Q: An exposed leucine on a strand of the target, the probable bacterial chemoreceptor glutamine deamidase CheD, lies beneath a loop and a helix of this 67-residue minibinder.

Target: MVAGSEIGTHFLLPGTLYAKPGVHRITTVLGSCVAICLWDQRRREGGMNHFKLPLWNGDGLPSPKFGNIATEKLLENLLLMGCDRRQMQAKVFGGAAVLNHQSGLLNVGERNIQVAMDMLRQFKIPVTAQDLGGEMSRKIVMDTSTGSILMKRAKNA

Starting binder: MRRRRLAGYTEAELDLLDAMDDDDGIEWIPIGPVTGDDPEEDARFLRDVEAEERARRRFRRRRRRRR

Predicted structure:
Amino acid sequence: MVAGSEIGTHFLLPGTLYAKPGVHRITTVLGSCVAICLWDQRRREGGMNHFKLPLWNGDGLPSPKFGNIATEKLLENLLLMGCDRRQMQAKVFGGAAVLNHQSGLLNVGERNIQVAMDMLRQFKIPVTAQDLGGEMSRKIVMDTSTGSILMKRAKNA
Amino acid sequence: MRRRRLAGYTEAELDLLDAMDDDDGIEWIPIGPVTGDDPEEDARFLRDVEAEERARRRFRRRRRRRR
């Protein structure tokens, strides 16, 4: 028995992105990582990324685990689908201050947030909602046809 | 079962997902403007998400009890 006619849920892996034509529900879980959710209101299509580190600095291979690469590729994928940047809005989540005082990765969440907001400003995509920072982790689900987001926060993240 | 070893998720991330699924006191919160043209779309979205979460919770409980 195959549920091929139902709207499927895609569980977005850290360091990846998802943007496909049609109606999808995309779920991810965020600590210090950030998700950018882009939605084109005219086409009623969208996608989501999940990046772990702020900027790819040119060392090694570019990867969507870096915020600048993830944001560029998410936008590119939507444009290739026929979406229009001027019709898009963004919702941004994550960037919690997960306790990590034993490493040099302090404030990764804050830096990820800054990258997301700077990139969206540069692309002139308005941020219409956000839930960022703090100390709690988040689980979110995006409906790509409506751009709607459901979110939970976890106390022990 | 075998699908629980999804590439890319750390063990901690999977544990967090399970904890959120198991805590039925945490409710889903809509974030930002509701952008659907039809309130039925948003209501269906919430129902489907809650149903999926209940299914995941039942699956995890069976595995913890060894069925």

How is each mutant judged?

A: Against the baseline, the best design so far. Structures and outcomes alike come from computational prediction, with no assay behind them.

Q: What does p.Tyr9Arg/p.Met20Leu do to the binder?

A: Loop residue Tyr9 touches target Phe11 through Pro14; Met20, in the first helix, meets target Arg138, Lys139, Lys152 and Ala154. Predicted binding is about unchanged. Arg9 only grazes target Phe11, while Leu20 reaches target Phe11 and Val29, perhaps compensating.

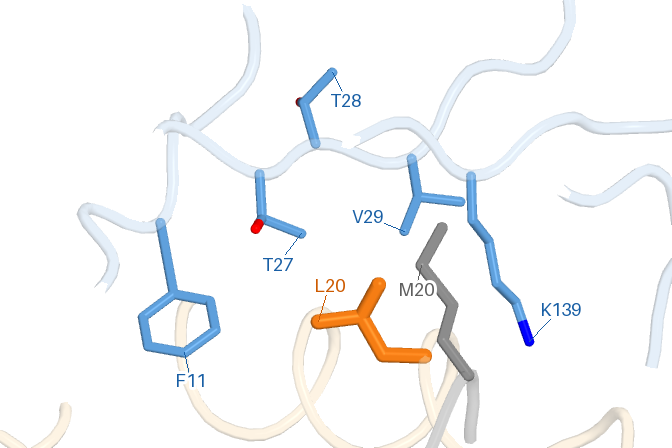
p.Met20Leu with target Phe11, Val29 and Lys139, showing the old side chain gray, the new orange and the target blue. Throughout, dashed lines are the polar contacts of just the one model drawn; the text follows the consensus of the predictions, so the two can differ.

Q: And p.Glu41Asp?

A: Glu41, in the second helix, forms a salt bridge with target Arg44 and touches target Thr146. Shortening it is predicted to be harmless. Asp41 loses the bridge, which seems dispensable here.

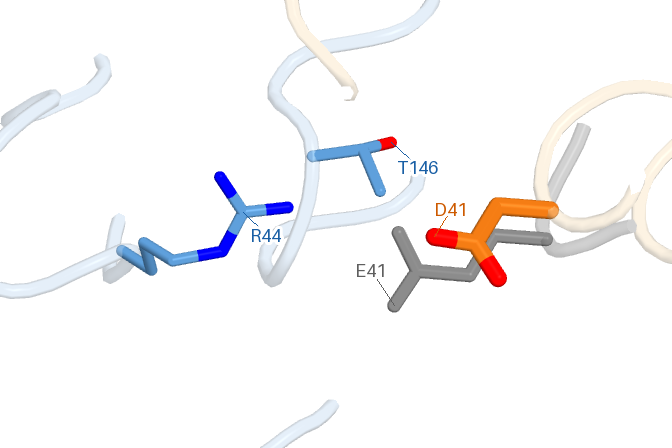
p.Glu41Asp with target Arg44 and Thr146.

Q: What about p.Phe45Glu/p.Glu53Ser?

A: On that helix, Phe45 lies against target Arg25, Val141 through Asp143, Ser148 and Leu150; Glu53 pairs with target Lys152. Predicted binding is far weaker. No reliable placement emerges, possibly because a charge replaces a ring on partly hydrophobic strands, though either edit could contribute.

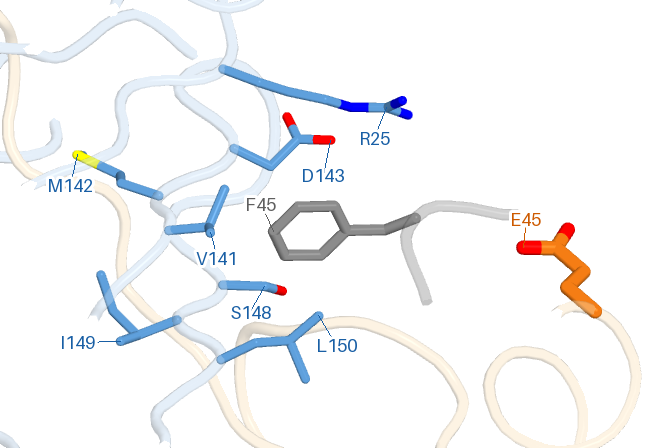
p.Phe45Glu overlaid on the earlier pose, with target Arg25, Val141 and Leu150.

Q: How does p.Glu52Ala fare?

A: The second helix's Glu52 hydrogen-bonds to target Thr9. Predicted affinity holds level. Alanine makes no lasting contact, so that bond probably adds little.

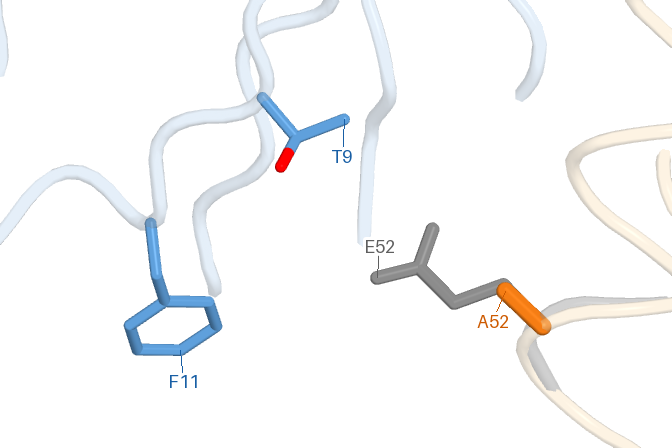
p.Glu52Ala with target Thr9 and Phe11.

Q: And p.Met20Ala/p.Ile29Glu?

A: Met20 rests against target Lys139 and Ala154, while loop residue Ile29 pairs backbones with target Met151. This is a predicted loss. The binder sits differently, with Glu29 pairing with target Arg153 and Ala20 making only glancing contacts; losing methionine's bulk may permit the move.

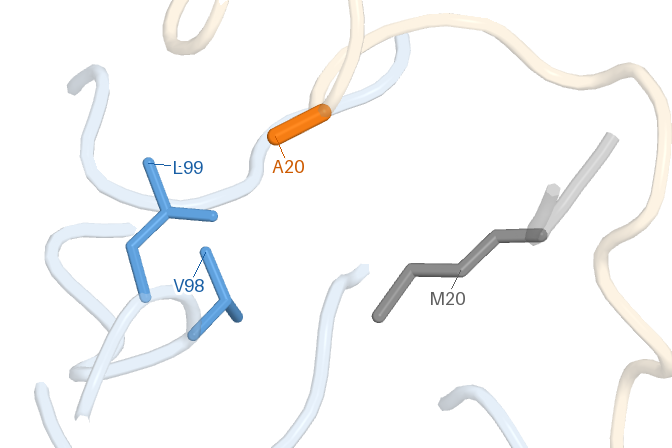
p.Met20Ala in the new pose, with target Val98 and Leu99.

Q: What does p.Glu52Asn do?

A: It replaces the partner of target Thr9 again, and is predicted to be harmless. Asn52 finds no steady partner, consistent with a tolerant position.

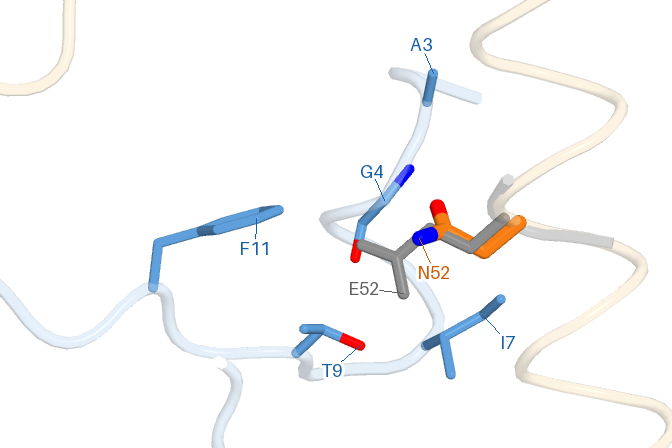
p.Glu52Asn with target Ile7, Thr9 and Phe11.

Q: And p.Ile29Glu/p.Asp42Asn?

A: Ile29 bonds to target Met151, and Asp42, in the second helix, to target Ser148. Predicted binding stays similar. Both hydrogen bonds survive, hinting that Ala20 drove the earlier rearrangement.

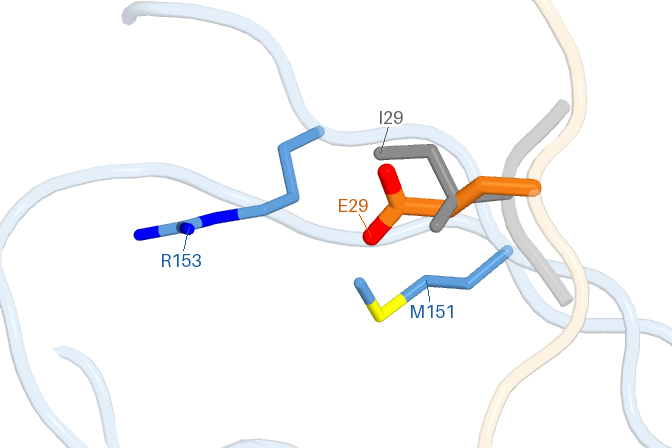
p.Ile29Glu with target Met151 and Arg153.

Q: What happens with p.Phe45Ser?

A: Phe45 covers the target strands around Val141 and Leu150. Predicted affinity decreases sharply. The binder has no dependable pose, and this lone edit suggests that the ring is an anchor a small polar group cannot replace.

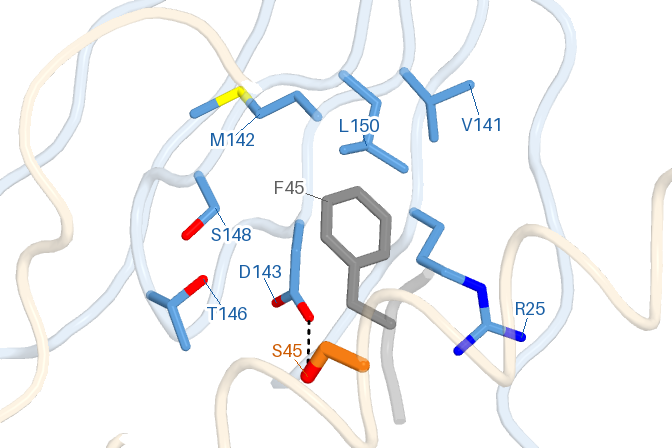
p.Phe45Ser with target Arg25, Val141 and Leu150.

Q: And p.Phe45His/p.Arg56Phe?

A: Phe45 covers that same patch; Arg56, farther along the helix, sits near the like-charged target Lys139. The predicted loss is large. Placement is again uncertain, so a smaller, more polar ring seems inadequate, although Phe56 may share responsibility.

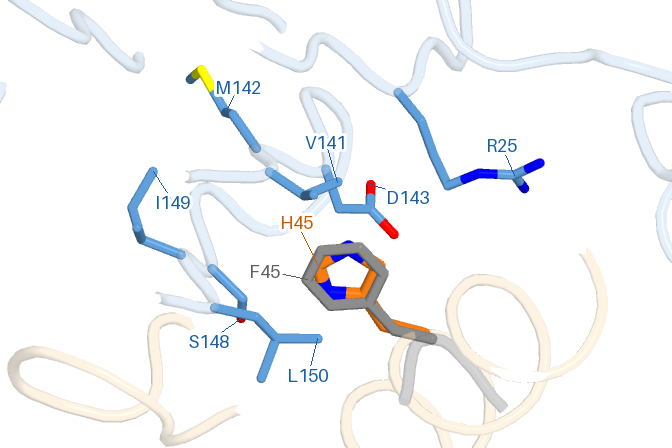
p.Phe45His with target Val141, Asp143 and Leu150.

Q: What about p.Met20Phe/p.Pro30Arg?

A: Met20 touches target Arg138, Lys139 and Ala154, and loop residue Pro30 touches target Leu150. The pair is predicted to be harmless. Phe20 spreads onto target Ser137 and Arg153, and Arg30 keeps proline's contact, so broader coverage need not mean improvement.

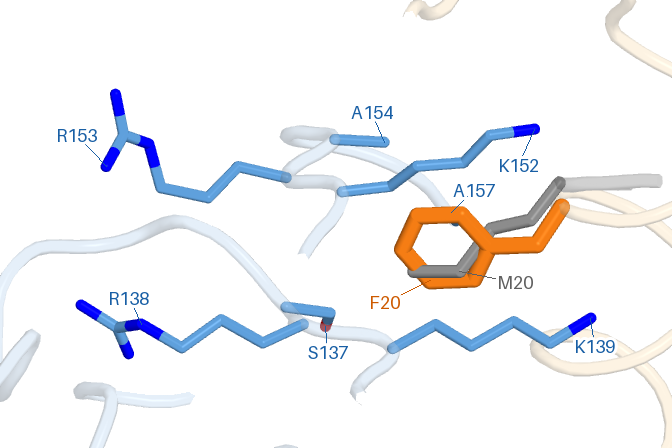
p.Met20Phe with target Ser137, Lys139 and Arg153.

Q: And p.Leu16Ile/p.Asp42Gln?

A: Leu16, in the first helix, touches target Ser137; Asp42 bonds to target Ser148. Predicted affinity increases, making this the baseline. Both replacements keep those partners, so the contacts neither explain the gain nor assign it to one edit.

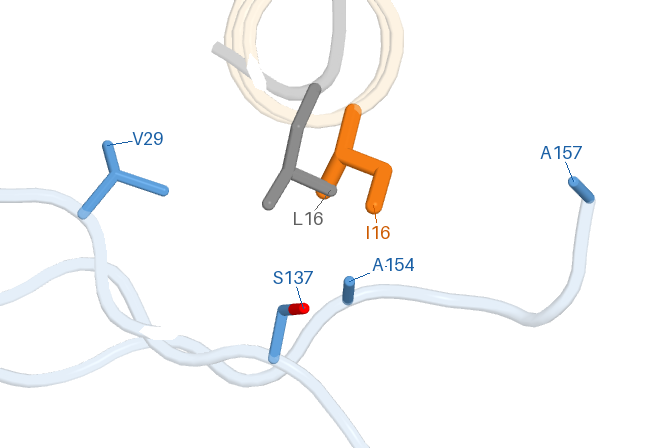
p.Leu16Ile with target Val29 and Ser137.

Q: How does p.Met20Phe/p.Trp28Tyr compare?

A: Met20 meets target Lys139 and Ala154; loop residue Trp28 spans target Lys139, Val141 and Leu150 through Lys152. Predicted binding is weaker. Phe20 spreads out, Tyr28 loses target Lys139, and Tyr9 loses hydrogen bonds to target Thr28 and Val29, a possible cause.

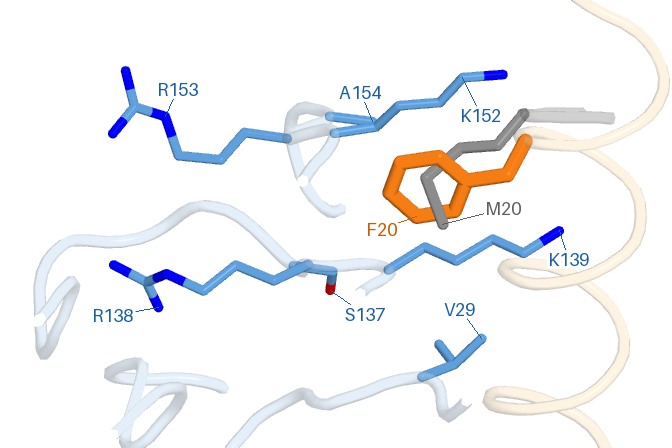
p.Met20Phe with target Arg138, Lys139 and Ala154.

Q: And p.Trp28Tyr/p.Glu53Asp?

A: Trp28 lies against target Lys139 and Lys152, and Glu53 pairs with the latter. This brings a predicted gain and becomes the baseline. Tyr28 hydrogen-bonds to target Lys139, while Asp53 bridges both lysines. A hydroxyl and a carboxylate plausibly suit this positive patch, though their effects are not separated.

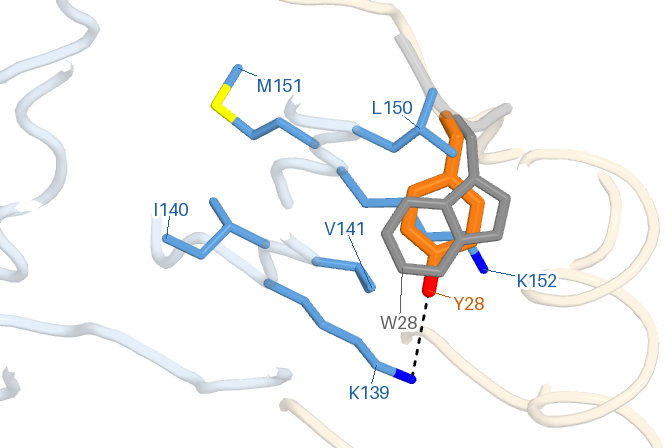
p.Trp28Tyr with target Lys139, Val141 and Lys152.

Q: What does p.Met20Phe/p.Ile26Val do?

A: Met20 and loop residue Ile26 both touch target Lys152. Predicted affinity decreases. Phe20 contacts more surface and Val26 adds target Lys155, but Tyr9 loses target Leu12 and Leu13. The rigid ring may displace the binder's N-terminal region.

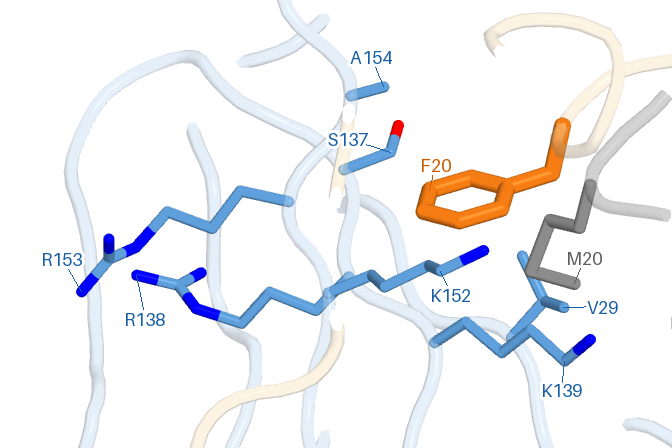
p.Met20Phe in the new pose, with target Val29, Lys139 and Lys152.

Q: And p.Met20Phe/p.Ile29Glu?

A: Met20 meets target Lys139, Lys152 and Ala154; Ile29 lies along target Met151. The combination is predicted to be harmful. Glu29 gains a salt bridge to target Arg153, yet Tyr9 loses the same contacts, which may outweigh it.

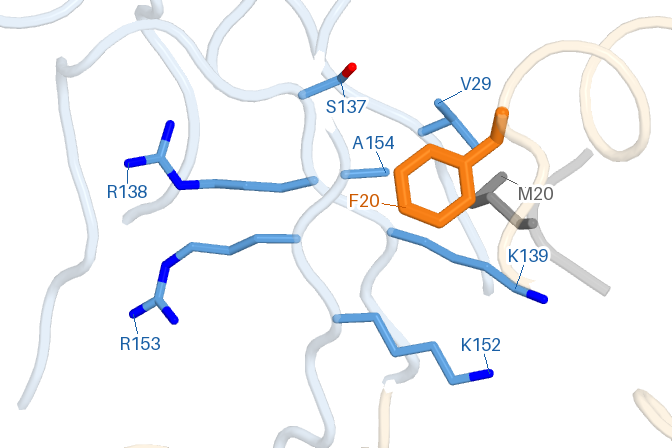
p.Met20Phe in the new pose, with target Lys152, Arg153 and Ala154.

Q: What about p.Tyr9Phe/p.Ile29Glu?

A: Tyr9 now hydrogen-bonds to target Thr28 and the backbones of target Leu12 and Val29; Ile29 pairs with target Met151. Predicted binding is weaker. Glu29 again bridges to target Arg153, but Phe9 retains only target Leu13 and Pro14. The missing hydroxyl is a plausible cause, though not isolated.

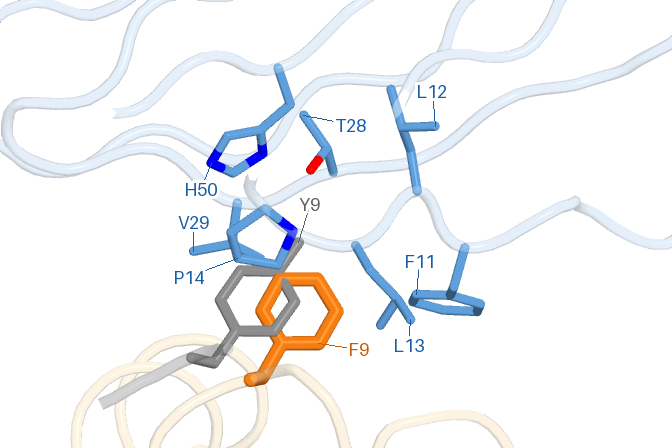
p.Tyr9Phe with target Leu12, Thr28 and Val29.

Q: And p.Arg3Glu?

A: Arg3, in the N-terminal loop, has no persistent target contact. Predicted binding is stronger, and this mutant becomes the baseline. Glu3 has no partner either, but binder Arg5 and Arg56 reach target Phe11, and binder Asp21 pairs with target Lys152. The effect looks indirect, perhaps through reduced repulsion in an arginine-rich stretch.

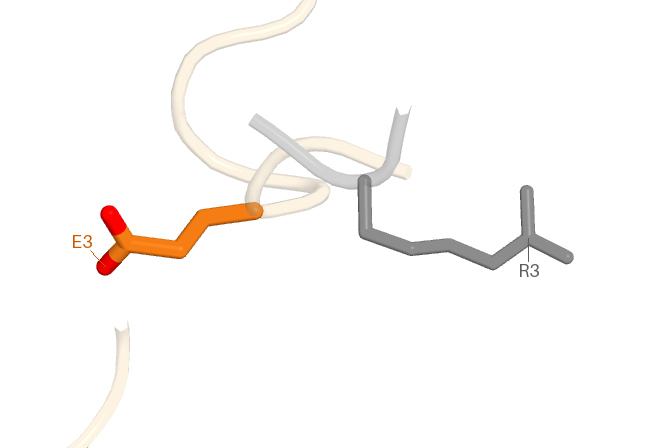
p.Arg3Glu in the new pose, with no target residue near enough to draw.

Q: How does p.Tyr9Arg/p.Leu17Pro fare?

A: Tyr9 bonds to target Leu12, Thr28 and Val29; Leu17, in the first helix, touches target Val29 and Lys139. Predicted affinity decreases greatly. The binder shifts and neither replacement holds a contact. Proline may disrupt the helix, compounding a tyrosine loss that was tolerated alongside Leu20.

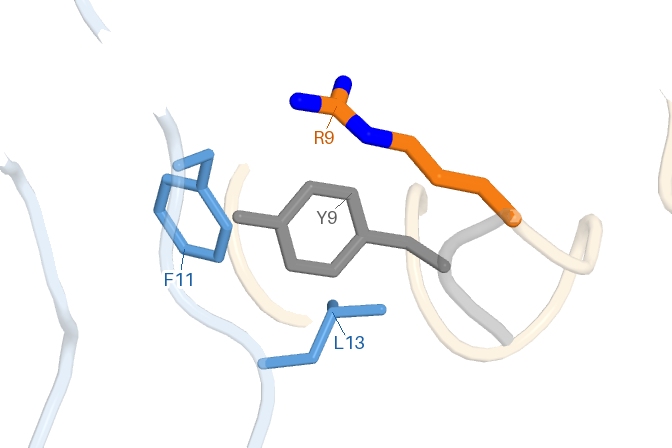
p.Tyr9Arg in the new pose, with target Phe11 and Leu13.

Q: And p.Ala7Phe/p.Glu41Ile?

A: Loop residue Ala7 brushes target Leu13, and Glu41 pairs with target Arg44. A large predicted loss follows. Phe7 finds no steady partner, Ile41 cannot form the bridge, and Tyr9 loses its bond to target Leu12. Since Asp41 dropped that bridge harmlessly, a disturbed N-terminal loop may matter more.

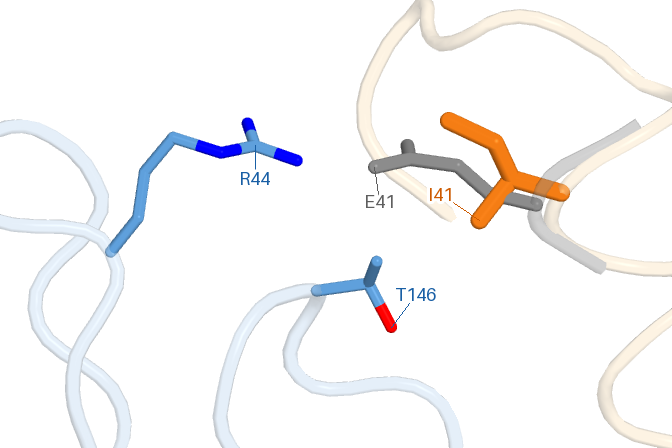
p.Glu41Ile with target Arg44 and Thr146.

Q: Which design is best overall?

A: The one carrying p.Arg3Glu/p.Leu16Ile/p.Trp28Tyr/p.Asp42Gln/p.Glu53Asp. Its predicted binding is far stronger than the starting binder's, with a confidently modelled interface.

Final binder: MRERRLAGYTEAELDILDAMDDDDGIEYIPIGPVTGDDPEEQARFLRDVEAEDRARRRFRRRRRRRR

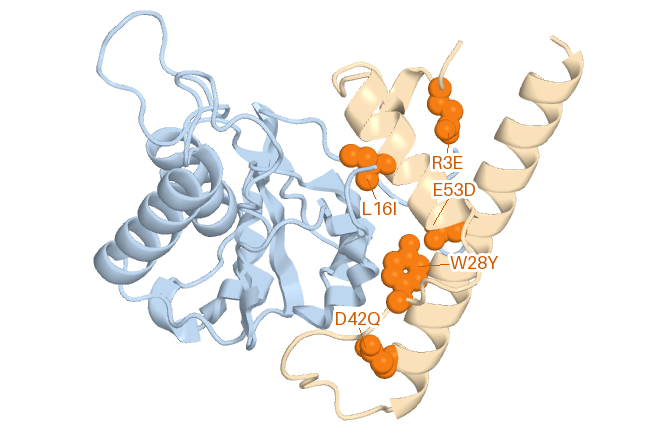
The final complex, with the target pale blue, the binder pale orange and the changed side chains as orange spheres.

Q: What does this target want from a binder?

A: The predictions favor a hydrophobic ring at binder position 45, over target Val141 and Leu150, beside a loop whose residues 29 and 31 pair backbones with target Met151 and Ile149. They favor Tyr28 together with Asp53 facing target Lys139 and Lys152, a hydrogen-bonding tyrosine at position 9, and flexible methionine at 20. Binder Ile16 with Gln42, and glutamate at 3, are also predicted to be helpful, for less evident reasons, while position 52 is tolerant.

They argue against polar replacements for binder Phe45 and, from paired edits only, against Pro17, Ala20 and Phe7 with Ile41. Phenylalanine at 20 never accompanies a predicted gain, so extra contact there seems a poor trade whenever Tyr9 loses its hydrogen bonds.